The binder covers a largely hydrophobic surface on a polyketide cyclase/dehydrase from Actinomycetes. The surface is helical and rich in leucine, with an arginine at one end and a loop alongside.

Target sequence: MPVITTSVTTDLAPADVLRILTDFGPGRAEAFPNVDQSTLIVHEVGDTWADVTEGNKLGWERERYEWDAQAGTITAVTTDSNLWAAGSRWDYRLTPAGTGTEVQVRLERHAKGLLGHLVGAMIPLLGERTVRSGITRALSAH

Starting binder sequence: MSPEDRRRHELAYRRLYAGYRALVRRARALRAAGHLRAHRRAARDVREVRRYLRAYHIYYFGTPPPDD

Backbone model:
Amino acid sequence: MPVITTSVTTDLAPADVLRILTDFGPGRAEAFPNVDQSTLIVHEVGDTWADVTEGNKLGWERERYEWDAQAGTITAVTTDSNLWAAGSRWDYRLTPAGTGTEVQVRLERHAKGLLGHLVGAMIPLLGERTVRSGITRALSAH
Amino acid sequence: MSPEDRRRHELAYRRLYAGYRALVRRARALRAAGHLRAHRRAARDVREVRRYLRAYHIYYFGTPPPDD
Repeated sequence: MPVITTSVTTDLAPADVLRILTDFGPGRAEAFPNVDQSTLIVHEVGDTWADVTEGNKLGWERERYEWDAQAGTITAVTTDSNLWAAGSRWDYRLTPAGTGTEVQVRLERHAKGLLGHLVGAMIPLLGERTVRSGITRALSAH
Repeated sequence: MSPEDRRRHELAYRRLYAGYRALVRRARALRAAGHLRAHRRAARDVREVRRYLRAYHIYYFGTPPPDD
């Protein structure tokens, strides 16, 4: 079962972390290492939700994001992907840690097709480090 | 990319490449046995994984893979 659970601590306040992780504006592709500008499509965005496609040539997914600033939660549920079946998901929980934030991340991947299964087999080798690195870089860029 | 991250991606590439080679062997065996519909399906899979491997190598190592 390909589930990654990890955490990252940052000096940024929870509200700032939430703002960065849910910012789908033009700078997102520069902030997140695995998001190419050519792949980033913002289909629709609301006050506490978004429908976006993001990723790169190796892996892209369309996701329904929903977030709750008071609860400190973000979810992104995959609706389409070249690698991951619909219902795959990211779950973030943002809790205060001193003046900063502990960012807890749970990533659940369900492989889609032959390519998804081959790439999914790499998750134990690469998954946690890739997730931690991506979040750390995105938060450090601000 | 750190030396450790590069090492992990090199290992990942080798594992993906081994999967690719197994698919090539299967496609060749199906052709040799005269199973032409199954061979055509396997050949499509081989092409898909080859494209992915090329993209992977370029993305993480900056160059296309050596010629096969």

The binder is a 68-residue miniprotein. Its first helix lies mainly against target Met122, Leu125, Leu126 and Arg129, and its second runs from target Leu114 and Leu115 to the loop around Leu58. All structures and outcomes here are computed, not measured in an assay. Each mutant is built on and compared with the reference, the best design up to that point.

The Asp45Glu substitution is predicted to leave affinity about the same. On the second helix, either acidic side chain rests against target Leu114, and the extra methylene brings no evident benefit. The starting design remains the reference.

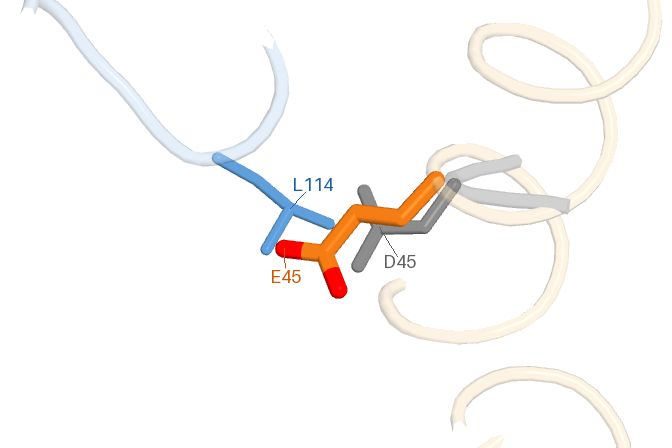
Asp45Glu beside target Leu114, with the old side chain in gray, the new one in orange and target residues in blue. These views use one predicted model apiece and draw its polar contacts as dashes; the description keeps to bonds found in a majority of the models.

The Tyr52Phe mutant shows essentially unchanged predicted binding and is not retained. This second-helix ring still lies against target Leu58, Leu115 and Val119 but loses its hydrogen bond to the Leu58 backbone, suggesting that the hydroxyl contributes little.

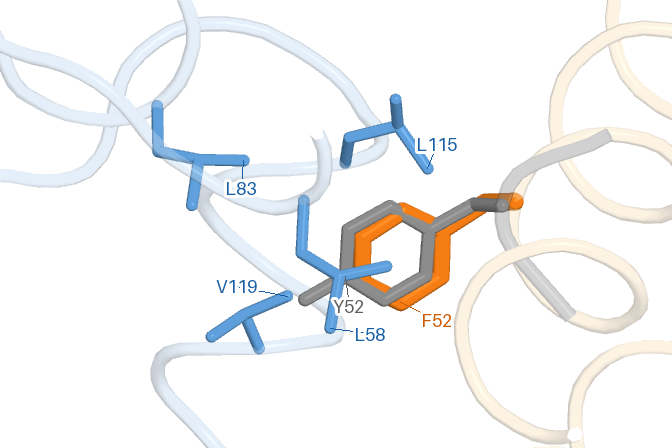
Tyr52Phe among target Leu58, Leu83, Leu115 and Val119.

The computed verdict on Ala55Asn is improved binding. Alanine on the second helix only grazes target Leu58, whereas asparagine lightly brushes both Lys57 and Leu58, and binder Tyr52 loses its hydrogen bond to the Leu58 backbone. A polar side chain may suit this loop, although such faint contacts do not clearly explain the gain. The mutant becomes the reference.

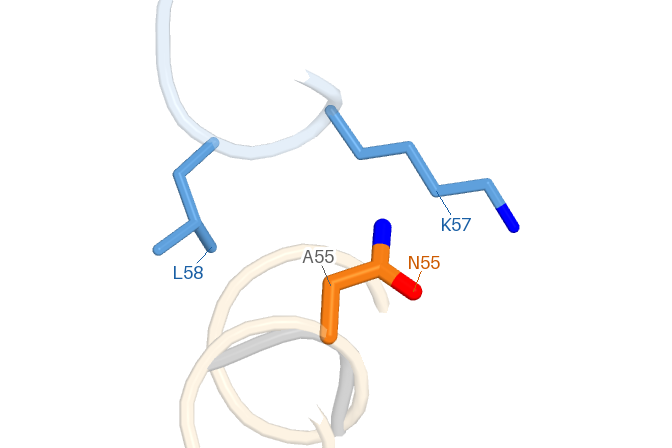
Ala55Asn next to target Lys57 and Leu58.

Comparing Tyr59Met with the reference, predicted binding favors the mutant, which is carried forward. Near the end of the second helix, methionine keeps the contacts with target Asn56 and Leu58 but gives up a hydrogen bond to the Pro33 backbone. A flexible side chain may fit here more easily than a rigid ring.

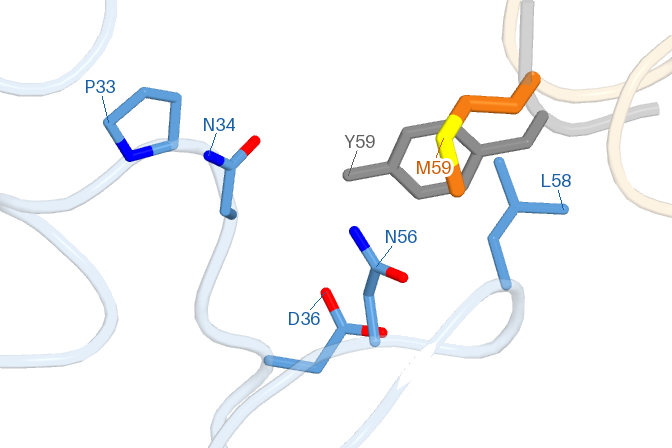
Tyr59Met with target Pro33, Asn56, Leu58 and their neighbors.

Following Asp5Glu/Arg8Asp, the modelled complex shows impaired binding, and the reference stands. On the first helix, residue 5 trades its salt bridge with target Arg129 for one with Arg137 and a hydrogen bond to Ser133. Binder Asp8 now pairs with Arg129 and touches Leu126, but lacks the packing and backbone hydrogen bond that Arg8 makes with target Leu125. Binder His9 and Leu11 also lose their contacts, while Arg15 gains one with Leu125. The losses may outweigh the new pairings, but this mutant does not separate the two substitutions.

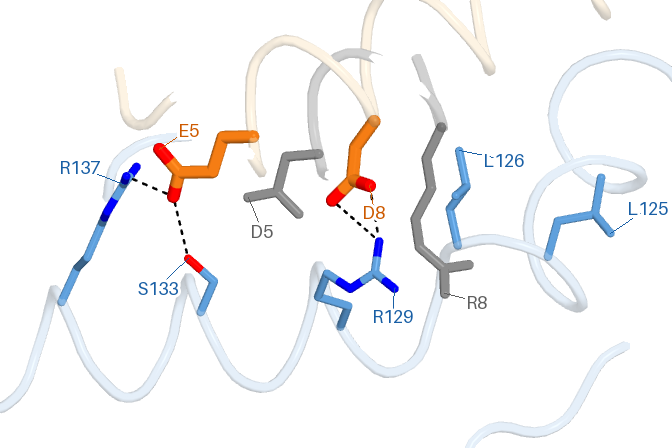
Asp5Glu/Arg8Asp with target Leu125, Leu126, Arg129, Ser133 and Arg137.

The net result of His9Trp/Leu11Met is much poorer predicted binding, and the pair is dropped. These first-helix positions still meet target Leu126 and Leu125, respectively, but binder Arg8 loses both of its interactions with Leu125. Either new side chain could be disturbing the way the helix sits.

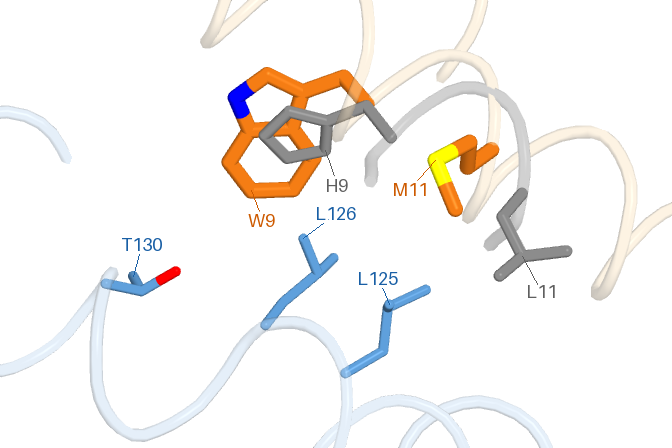
His9Trp/Leu11Met against target Leu125, Leu126 and Thr130.

The Tyr52Trp substitution is predicted to compromise affinity and is not kept. Tryptophan preserves the contacts with target Leu58, Leu115 and Val119 and even restores a hydrogen bond to the Leu58 backbone. These contacts do not account for the decline, though the larger ring may fit less comfortably.

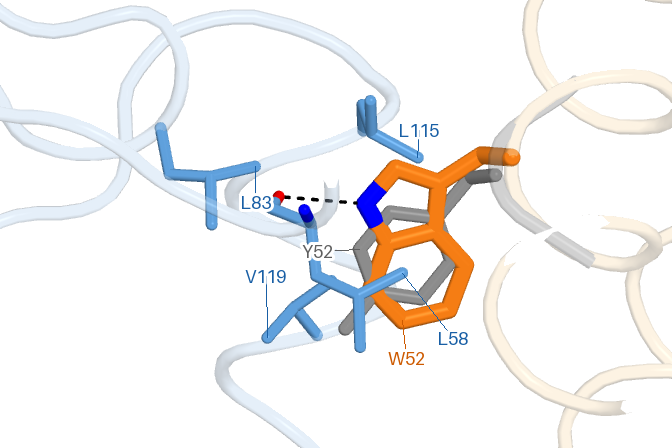
Tyr52Trp among target Leu58, Leu83, Leu115 and Val119.

The Tyr52Leu mutant shows greatly reduced predicted binding and is discarded. It cannot be placed reliably on the target, so its contacts are unknown. Taken with the phenylalanine and tryptophan mutants, it suggests that spanning target Leu58, Leu115 and Val119 calls for a six-membered aromatic ring, and that hydrophobicity alone is insufficient.

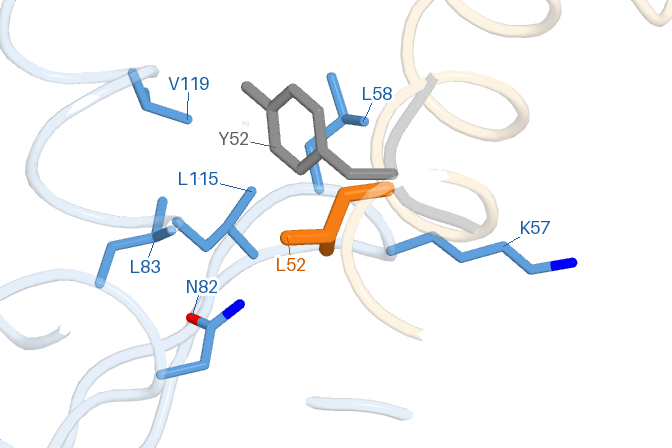
Tyr52Leu laid onto the earlier design's pose, near target Leu58, Leu115, Val119 and surrounding residues.

For Asp5Glu/Tyr56Leu, the computed verdict is sharply reduced binding, leaving the reference in place. Residue 5 loses its salt bridge with target Arg129 and finds no stable partner. On the second helix, Leu56 still touches target Leu58, but binder Tyr60 no longer does, and binder Arg8 comes away from target Leu125. Both ends of the interface thus lose contacts, and the effect cannot be assigned to one substitution.

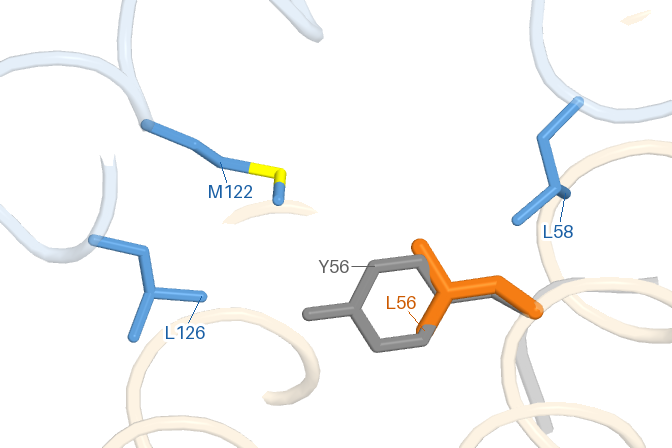
Tyr56Leu with target Leu58, Met122 and Leu126.

Between Arg8Asp alone and the reference, predicted binding strongly favors the reference. Aspartate replaces a like-charge encounter with target Arg129 by a salt bridge, which would ordinarily seem helpful. However, the packing and backbone hydrogen bond to target Leu125 disappear, as does the contact between binder His9 and target Leu126. Arginine's reach and hydrogen bonding appear to matter more here than charge complementarity.

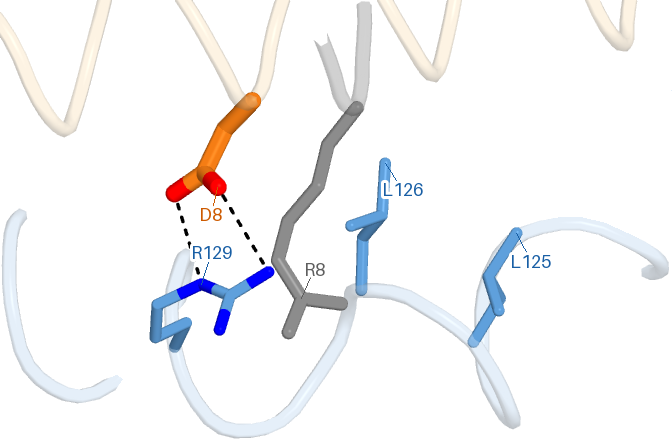
Arg8Asp beside target Leu125, Leu126 and Arg129.

Following Asp45Gln, the modelled complex binds about as well as before, and aspartate stays. Neutral glutamine keeps the contact with target Leu114. Together with the glutamate mutant, this implies that neither charge nor exact length is critical at position 45.

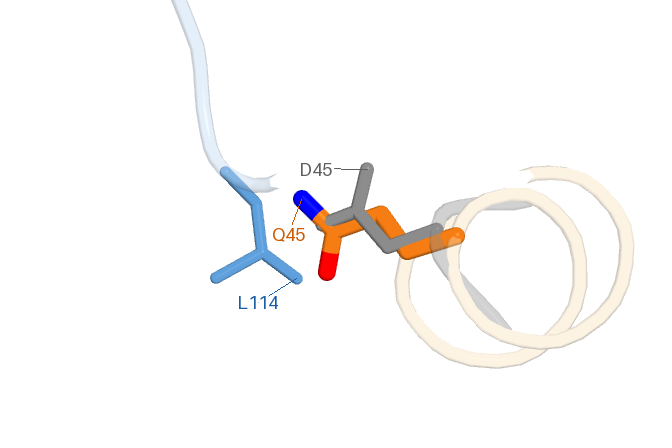
Asp45Gln beside target Leu114.

The overall result of Leu11Ile/Leu23Ala is improved predicted binding, and both first-helix substitutions enter the reference. Isoleucine maintains the contact with target Leu125, while alanine nearly withdraws from target Leu114. Binder Val49, already against target Leu118, now also reaches Leu114 and Leu115. Trimming residue 23 may let the second helix settle closer, although neither substitution is tested alone.

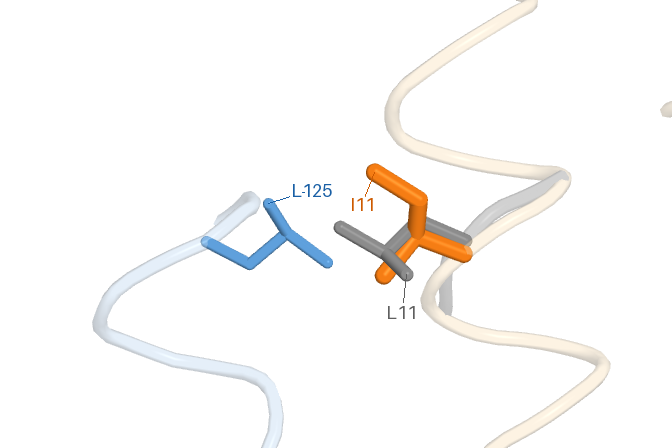
Leu11Ile against target Leu125.

The Ala12Phe substitution is expected to weaken affinity and is not adopted. Like alanine, phenylalanine contacts target Met122 and Leu126, but its first-helix neighbors Arg8 and His9 lose their hold on target Leu125 and Leu126, respectively. The bulky ring probably props this part of the helix away from the surface.

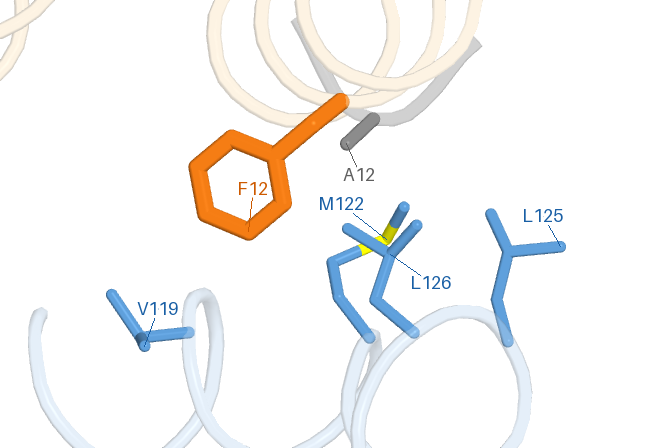
Ala12Phe among target Val119, Met122, Leu125 and Leu126.

The Glu48Asp/Met59Arg mutant shows little change in predicted binding, so the reference is kept. On the second helix, the shorter Asp48 scarcely reaches target Leu115, and binder Val49 loses its contacts with Leu114 and Leu115. Arg59 stays against target Leu58 and exchanges packing on Asn56 for hydrogen bonds to Asn34 and the Pro33 backbone. Gains and losses may cancel, or both substitutions may be nearly neutral.

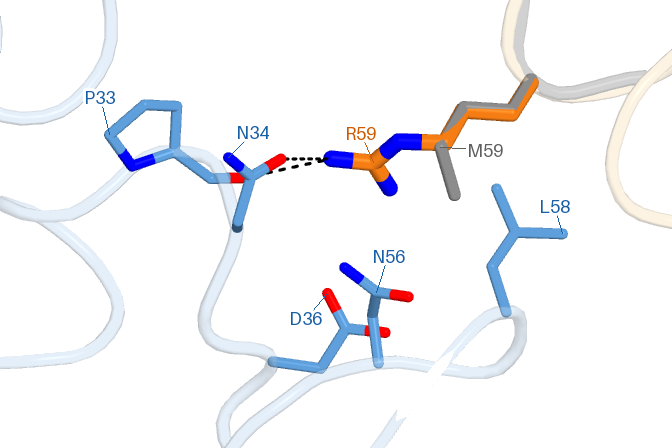
Met59Arg with target Pro33, Asn34, Asp36, Asn56 and Leu58.

The computed verdict on Arg8Glu/Val49Ala is much weaker binding, and neither substitution is retained. Glu8 forms a salt bridge with target Arg129 and touches Leu126, but forfeits both interactions with Leu125, and binder His9 again disengages. Ala49 keeps only marginal contact with target Leu115 and Leu118, although binder Leu16 gains contact with Val119. The pattern resembles Arg8Asp, but the loss of valine's hydrophobic packing may also contribute.

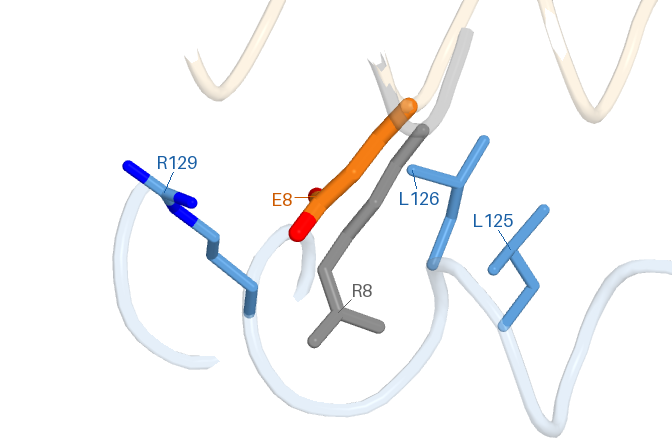
Arg8Glu beside target Leu125, Leu126 and Arg129.

Tyr56Phe ties with the reference in predicted binding and is not carried forward. The ring remains against target Leu58 and additionally meets Leu126, suggesting that the hydroxyl is dispensable here too.

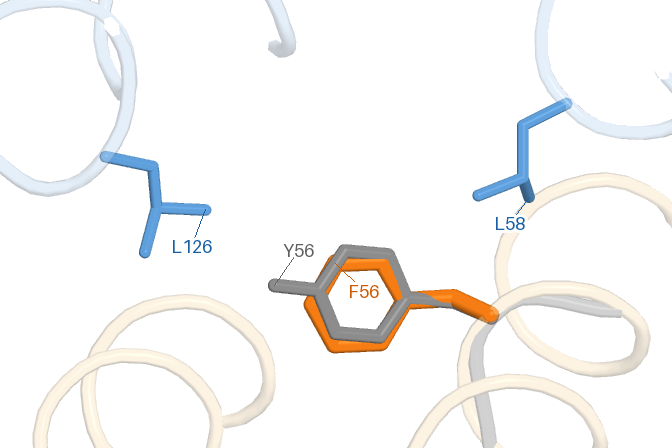
Tyr56Phe with target Leu58 and Leu126.

The best design overall carries Leu11Ile/Leu23Ala/Ala55Asn/Tyr59Met. Its predicted binding is far better than that of the starting design, and its interface is modelled with confidence.

Final binder sequence: MSPEDRRRHEIAYRRLYAGYRAAVRRARALRAAGHLRAHRRAARDVREVRRYLRNYHIMYFGTPPPDD

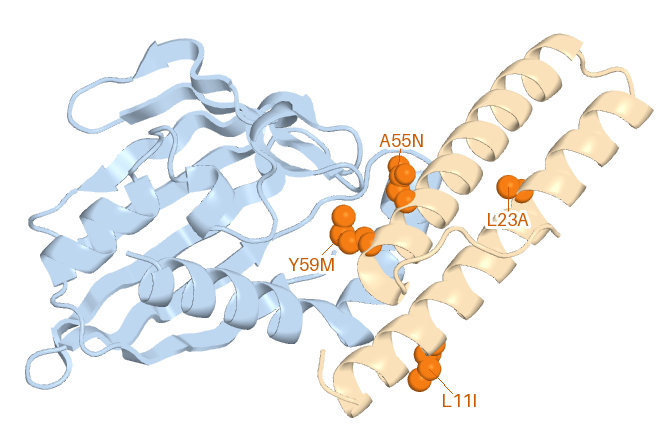
The whole final complex, with the target in pale blue, the binder in pale orange and the side chains that differ from the start as orange spheres.

The predictions favor a binder that lays closely fitting side chains along the target's leucine-rich surface. On the first helix, they favor Arg8 reaching the backbone of target Leu125 and a small Ala12 against Met122 and Leu126. Around these, the best design pairs Asp5 with target Arg129, sets His9 on Leu126 and covers Met122 with Arg15 and Leu16. Binder Ile11 and Ala23 are favored as a pair.

On the second helix, the favored arrangement has Val49 against target Leu114, Leu115 and Leu118, tyrosine or phenylalanine at positions 52 and 56, Asn55 beside target Lys57, and Met59 and Tyr60 against Leu58. Position 45 accepts aspartate, glutamate or glutamine. The predictions argue against an acidic residue at position 8 despite its salt bridge, a bulky ring at 12, leucine or tryptophan at 52, and the combinations His9Trp/Leu11Met and Asp5Glu/Tyr56Leu.